Scientist: The target is a DUF2218 domain-containing protein from Pseudomonadota: MLSANLSLRADKSQAYFDSLCKHFARKVEVERVGNQASVAFLQGSCSMSVEDDLLMFVVHAGDSASLETVKTIITTHVVRFSAFDDGDMNWCAADSVVVGAQS

The starting nanobody, numbered sequentially like the target, is: QVQLVESGGGLVQAGGSLRLSCAASGSISNINAMGWYRQAPGKQRELVAAIYSSGRTEYADSVKGRFTISRDNAKNTVYLQMNSLKPGDTAVYYCNLQLLGEFSATAYWGQGTQVTVSS

Here is the predicted structure of the unmutated complex.
Amino acid sequence: MLSANLSLRADKSQAYFDSLCKHFARKVEVERVGNQASVAFLQGSCSMSVEDDLLMFVVHAGDSASLETVKTIITTHVVRFSAFDDGDMNWCAADSVVVGAQS
Amino acid sequence: QVQLVESGGGLVQAGGSLRLSCAASGSISNINAMGWYRQAPGKQRELVAAIYSSGRTEYADSVKGRFTISRDNAKNTVYLQMNSLKPGDTAVYYCNLQLLGEFSATAYWGQGTQVTVSS
Repeated sequence: MLSANLSLRADKSQAYFDSLCKHFARKVEVERVGNQASVAFLQGSCSMSVEDDLLMFVVHAGDSASLETVKTIITTHVVRFSAFDDGDMNWCAADSVVVGAQS
Repeated sequence: QVQLVESGGGLVQAGGSLRLSCAASGSISNINAMGWYRQAPGKQRELVAAIYSSGRTEYADSVKGRFTISRDNAKNTVYLQMNSLKPGDTAVYYCNLQLLGEFSATAYWGQGTQVTVSS
């Protein structure tokens, strides 16, 4: 399972989170509890959360192509429903690194 | 409706270079990714290199530093420059195109081009 994350900061992050949840729920499965939500896509999933002005996304998929698809779906929707632009979308890979055993 | 035309494969000596290209035509909109996969006899198809709509590139560990993927957005064409080729690079190389829909993507595949690296 591969994953990546995206963190964005804006005064309107709560409103963006609410709008994204509402929009996704029209078309795909969304499970929301307060300021956290899980969104299911054909190619993978996304966990969204908001805390104060911090809007966070973690995406998961079974292979690299599926992961990129989910990242792009999230990116295009965030840009559509917020004041962020493509230059703000700085995804970080989370789980592709093998860490040697150690202290 | 989508056609992928691959070229550039062939036979080359170890240490040599090849350049693959793949042009996409037809009803092309919202390209999410273009890339190259390969499959050797008896093995699973594996990712070699991809270039995404963001501009980010990805490479299999086995080809990092030797292969370079690039794209001509105006021509919907992806290239794979393969340097320092090894016999282990011998495989059928497939072009892959992903078109993005609103909540998913659709994948298209080329017919494959043979790359054979002799020792």

Colleague: Every structure and outcome here is a computed prediction, with no binding measurements behind it.

Scientist: With F103M and S104G in the binder's CDR3, is binding tighter or looser?

Colleague: Looser, the prediction says. The binder's F103 packs against target H23, F24, K27, V28 and H77, while its S104 only grazes the target. The variant has no reliable pose. Losing the ring or making the loop more flexible could each be responsible.

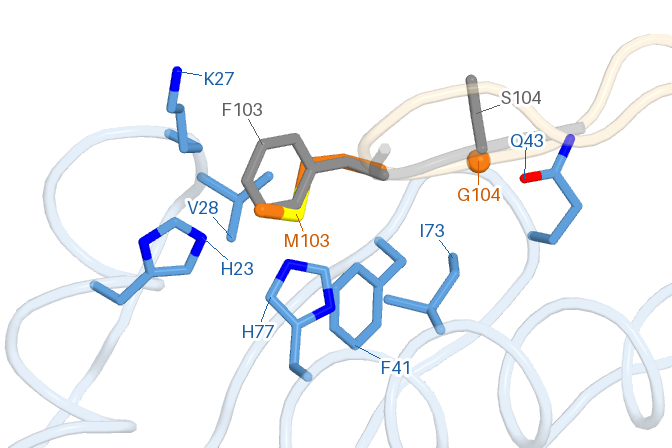
F103M and S104G near target H23, K27 and H77, with old side chains gray, new ones orange and target residues blue. The close-ups each come from a single predicted structure, whose polar contacts are dashed; some don't hold up in repeat predictions, and the text doesn't count them.

Scientist: What happens to binding with L100Y and S104Y?

Colleague: It likely goes down. The binder's L100 rests on target T72, and S104 lies close to target L42, Q43, T69 and I73. Two bulky rings may crowd this surface, but the design cannot be placed with confidence.

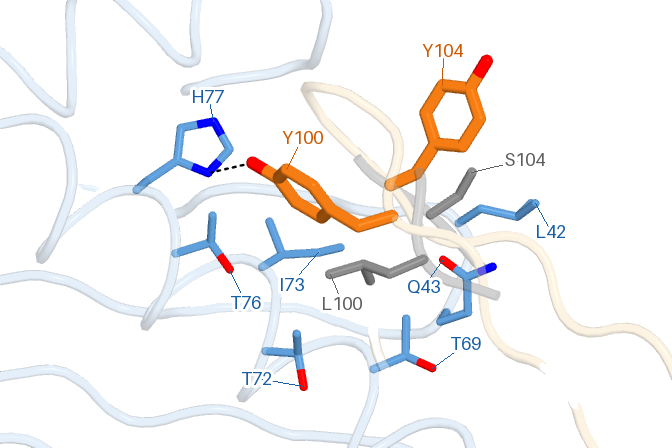
L100Y and S104Y near target L42, T69 and T72.

Scientist: Do E102I and F103H bring about stronger binding?

Colleague: No, predicted binding weakens, and the pose is uncertain. Isoleucine cannot keep the binder's E102 salt bridge to target R80, and histidine is smaller and more polar than phenylalanine. Either might matter.

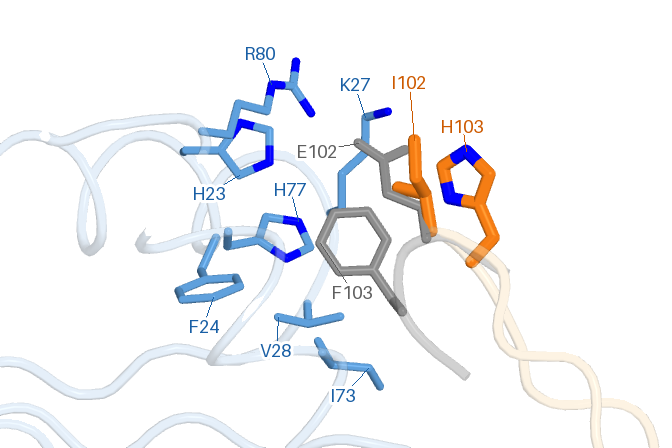
E102I and F103H, laid onto the earlier pose, near target F24, H77 and R80.

Scientist: Would you expect N32Y, Y52T and F103E to loosen the hold?

Colleague: Yes, the modelled hold loosens. In the starting binder, N32 in CDR1 hydrogen-bonds to target T69 and T72, and Y52 in CDR2 packs on target E68. Both change, and a charge replaces the ring at 103. No dependable pose emerges to separate their effects.

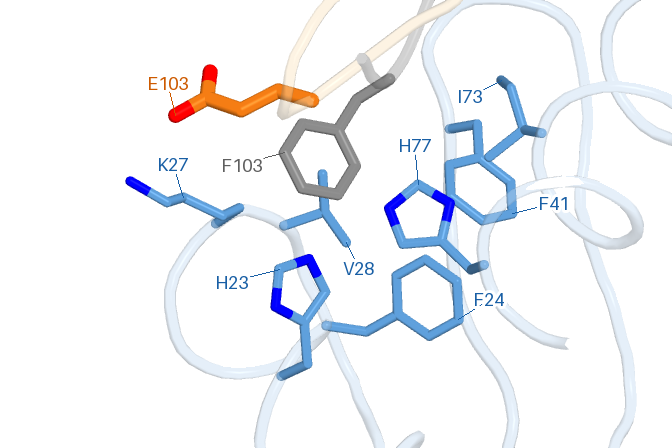
F103E near target H23, F24 and V28.

Scientist: Is a design with L100M and A105S in CDR3 tighter or looser?

Colleague: Far tighter, by prediction, and it becomes the incumbent. Where leucine packed on target T72, flexible M100 reaches both T69 and T72. S105 keeps alanine's backbone hydrogen bond to target Q43 and its packing on T69, while its hydroxyl adds a hydrogen bond to T69. The binder's S104 also settles against target L42. Threonine offers both a methyl and a hydroxyl, which may explain why this pair suits it.

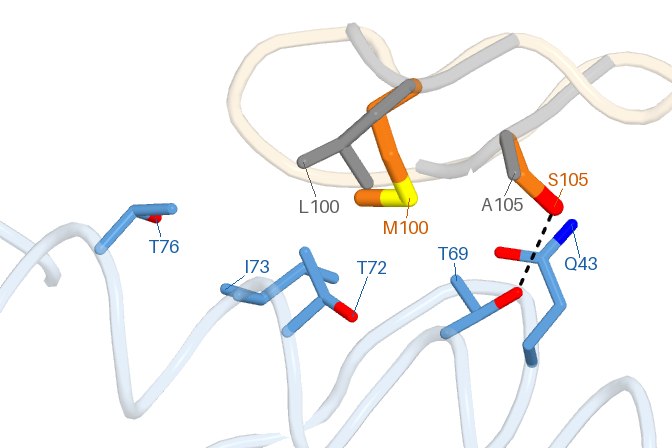
L100M and A105S near target Q43, T69 and T72.

Scientist: What happens with Y52S and S104I on that incumbent?

Colleague: Binding likely falls sharply, and no trustworthy pose remains. Serine gives up the ring that lies on target E68, while branched isoleucine may be too large beside target L42.

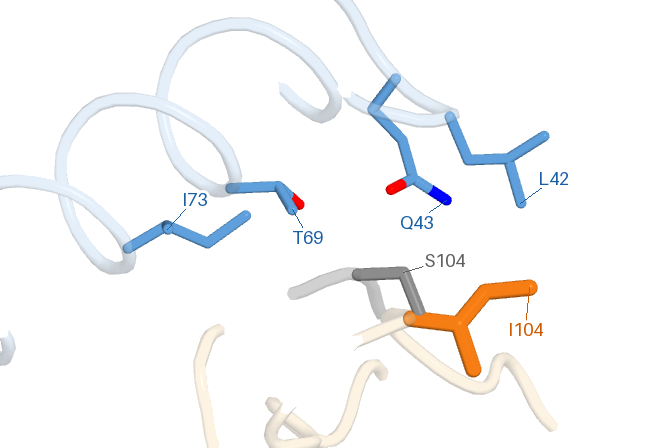
S104I, laid onto the earlier pose, near target L42, Q43 and I73.

Scientist: Do L99R and F103Y strengthen binding?

Colleague: Yes, stronger binding is predicted, and both are carried forward. Y103 keeps most of phenylalanine's packing, losing target F41, and adds a hydrogen bond to target H23. The binder's N32 also gains packing on T72. Neither residue at binder position 99 touches the target steadily, so the tyrosine hydroxyl is the more apparent explanation, though an indirect effect of arginine remains possible.

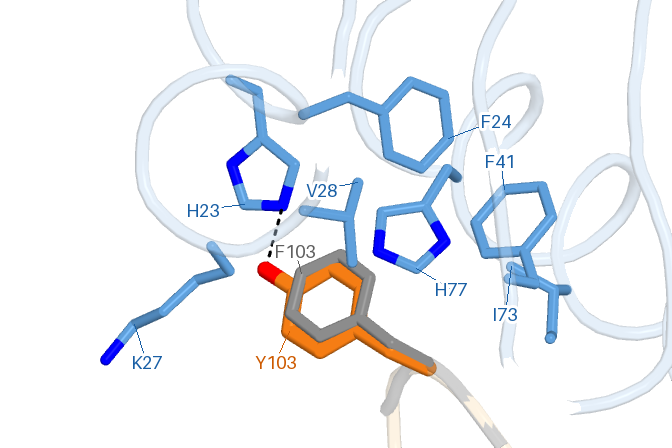
F103Y near target H23, F24 and F41.

Scientist: Would you expect Y52Q and Y103L to loosen the hold?

Colleague: Yes, the computed hold is far looser. Q52 hardly reaches target E68, and L103 retains only target F24 and K27, losing the H23 hydrogen bond. The pose shifts, and the binder's S105 loses a hydrogen bond to Q43. A new salt bridge from binder E102 to target K27 apparently cannot compensate.

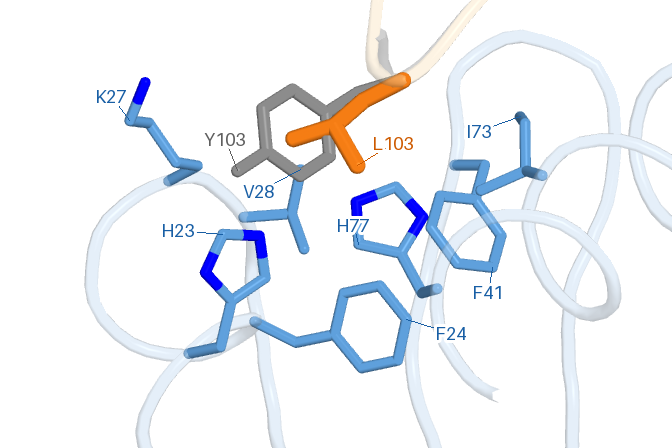
Y103L near target H23, F24 and K27.

Scientist: With A33L in CDR1 and R56K in CDR2, is it tighter or looser than the incumbent?

Colleague: Looser, in the prediction. L33 reaches target A65, where alanine had no steady contact. However, R56 formed a salt bridge with target E68, albeit near the like charge of target K71, and K56 makes no lasting contact in this design. That loss may outweigh the added packing.

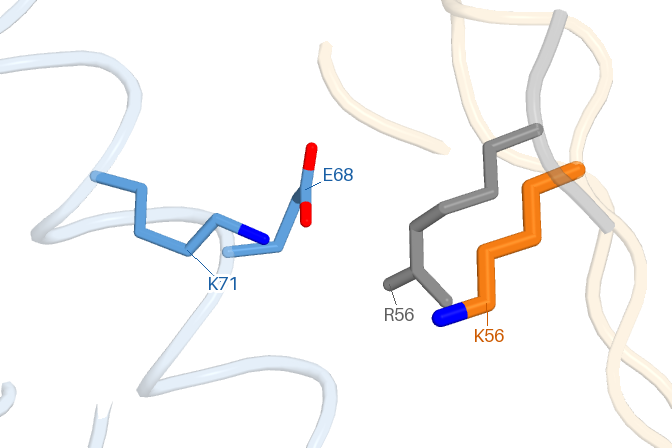
R56K near target E68 and K71.

Scientist: What happens with R56P and Y103N?

Colleague: Binding likely drops steeply, with no clear pose. Proline cannot form the salt bridge to target E68 and constrains the CDR2 backbone. Small, polar asparagine probably covers little of the patch around target F24.

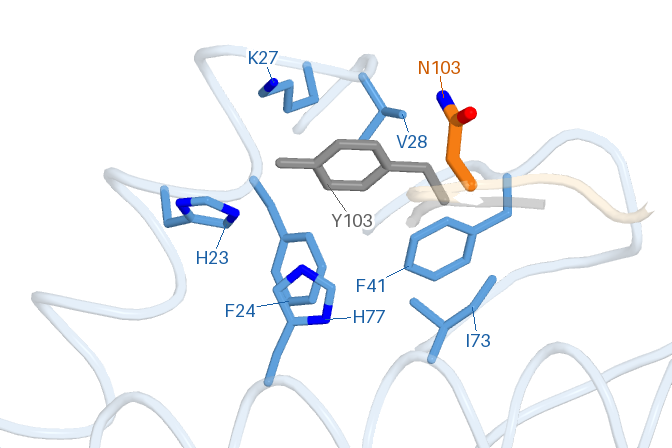
Y103N near target H23, F24 and H77.

Scientist: Do Y52F, Y103R and S105E give stronger binding?

Colleague: No, far weaker binding is predicted, and the pose is unresolved. F52 keeps a ring, but R103 could bring a positive charge near target K27. Glutamate is also much larger than the binder's S105, which in the incumbent hydrogen-bonds to both Q43 and T69. The blame cannot be divided.

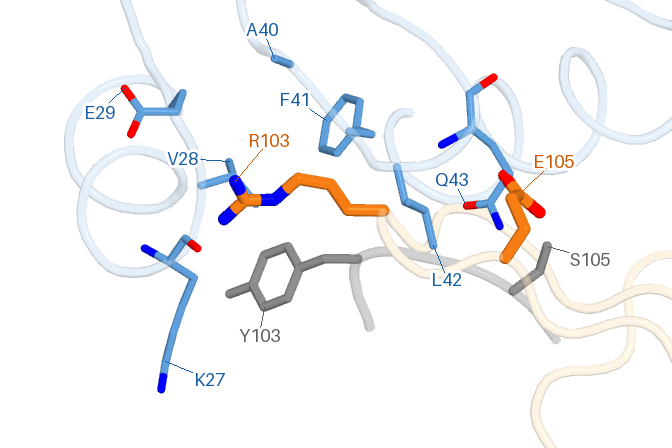
Y103R and S105E, laid onto the earlier pose, near target K27, F41 and Q43.

Scientist: Would you expect Y52V and Y103F to loosen the hold?

Colleague: Yes, it is modelled as looser. V52 still packs on target E68, and F103 packs on the same residues as tyrosine but loses the H23 hydrogen bond. That fits a useful role for the hydroxyl, although the smaller valine may also cost something.

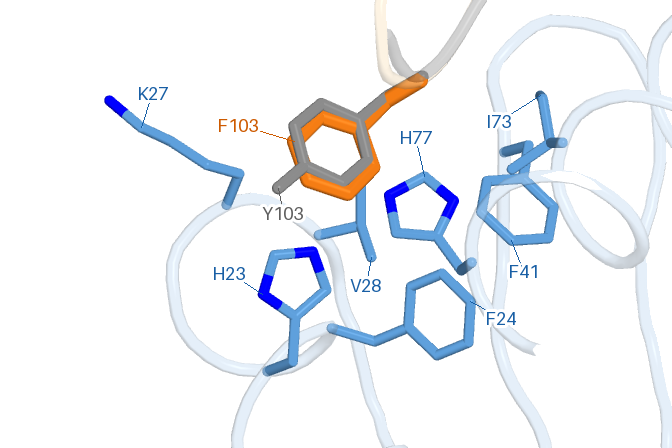
Y103F near target H23, F24 and H77.

Scientist: Is a design with Y52L and Q98L tighter or looser?

Colleague: Predicted to be far looser. In the incumbent, Y52 lies on target E68, and Q98 in CDR3 packs on target A65. Leucines could in principle pack there too, but without a credible pose the contacts cannot explain the drop.

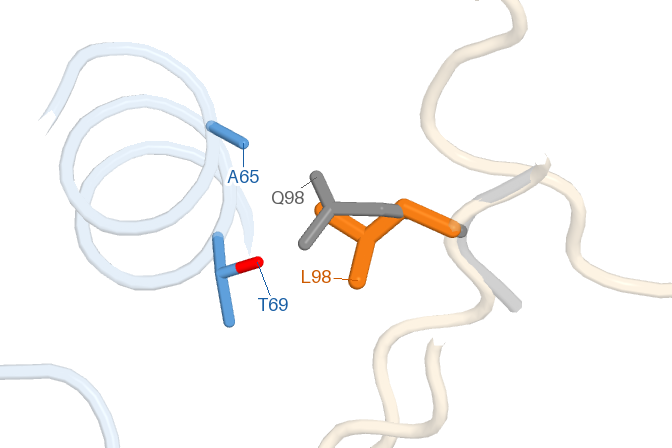
Q98L, laid onto the earlier pose, near target A65 and T69.

Scientist: What happens with R56N and Y103L?

Colleague: Binding likely stays put, and the incumbent stands. N56 loses the E68 salt bridge, and L103 packs only on target F24, K27 and F41. The binder's E102 may compensate by gaining a hydrogen bond to H23 and a salt bridge to K27. So a ring at 103 is not indispensable. Since Y103L fares far worse alongside Y52Q, keeping Y52 may matter, or N56 may help in some unseen way.

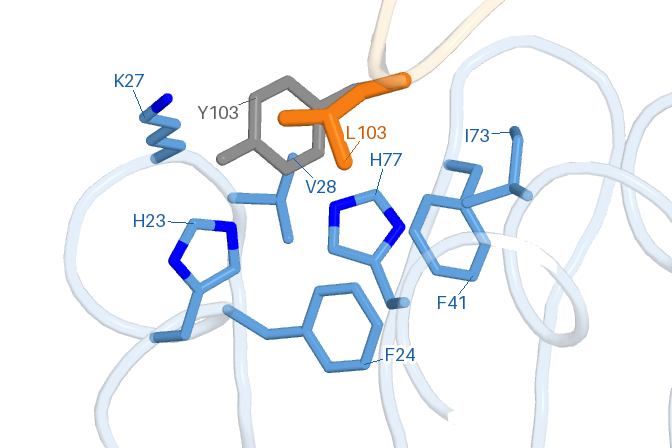
Y103L near target F24, K27 and F41.

Scientist: Do Y103F and S105A bring about stronger binding?

Colleague: No, computed binding weakens greatly. The packing survives, even extending to target F41, as does the backbone bond to Q43. What disappears are the side-chain hydrogen bonds from binder 103 to H23 and from binder 105 to Q43 and T69. Packing alone seems a poor substitute for those hydroxyls.

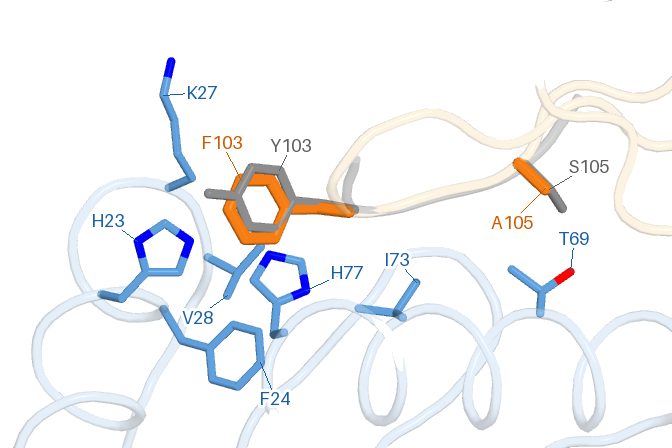
Y103F and S105A near target H23, F24 and T69.

Scientist: Would you expect N32L, A33L and R56K to loosen the hold?

Colleague: No, they are predicted to tighten it, making this the incumbent. L32 trades asparagine's hydrogen bond and packing at target T72 for packing on E68 and T69. L33 rests on target A65, which binder Q98 leaves, and this time K56 keeps the E68 salt bridge. A33L and R56K without N32L were unfavorable, so N32L makes the difference in this combination. Perhaps it seats CDR1 against the helix in a way that lets lysine reach its partner.

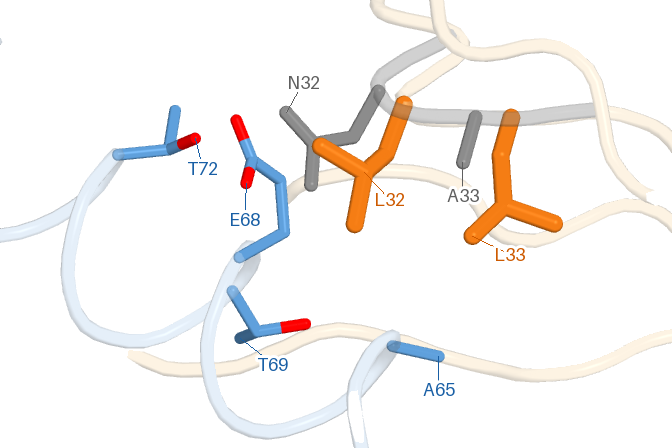
N32L and A33L near target A65, E68 and T69.

Scientist: With S104G and S105A, is binding tighter or looser?

Colleague: Far looser, the prediction says. Position 104 only brushes the target either way, whereas A105 loses serine's side-chain hydrogen bonds to Q43 and T69. That echoes the previous design containing S105A, though glycine may also make the loop too mobile.

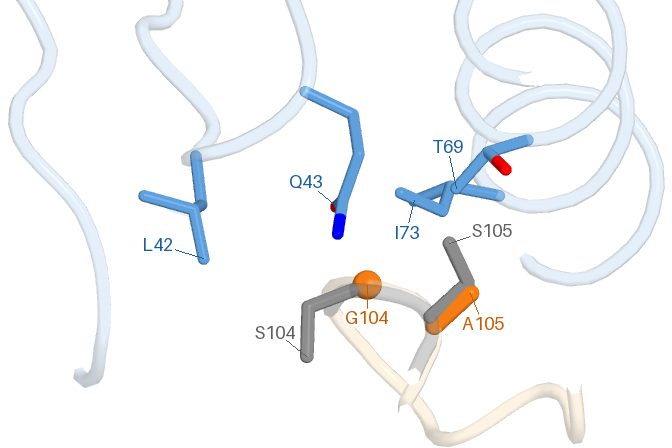
S104G and S105A near target Q43, T69 and I73.

Scientist: Which design comes out best overall?

Colleague: The one carrying N32L, A33L, R56K, L99R, L100M, F103Y and A105S. It has a confident modelled interface and is predicted to bind far better than the start: QVQLVESGGGLVQAGGSLRLSCAASGSISNILLMGWYRQAPGKQRELVAAIYSSGKTEYADSVKGRFTISRDNAKNTVYLQMNSLKPGDTAVYYCNLQRMGEYSSTAYWGQGTQVTVSS

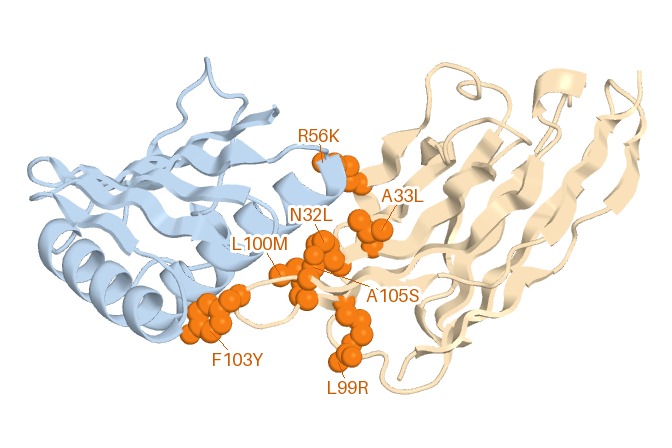
The final complex, with the target pale blue, the binder pale orange and the side chains that differ from the start as orange spheres.

Scientist: What does this target want from a binder?

Colleague: The predictions favor nonpolar packing supported by well-placed hydroxyls. In the binder's CDR3, that means tyrosine at 103 against target H23, F24, K27 and H77, serine at 105 bonding to Q43 and T69, and methionine at 100 across T69 and T72. Binder E102 pairs with target R80.

Along the target helix bearing A65, E68 and T69, they favor binder leucines at 32 and 33 together, with Y52 packing on E68 and E58 hydrogen-bonding to S64. A positive residue at 56 can pair with E68, though one design holds level without it.

They disfavor designs that replace Y52, put a charged or small polar residue at 103, swap S104 for glycine or something bulky, or remove the hydroxyl at 105. These replacements all come in combinations, so each individual preference remains an inference.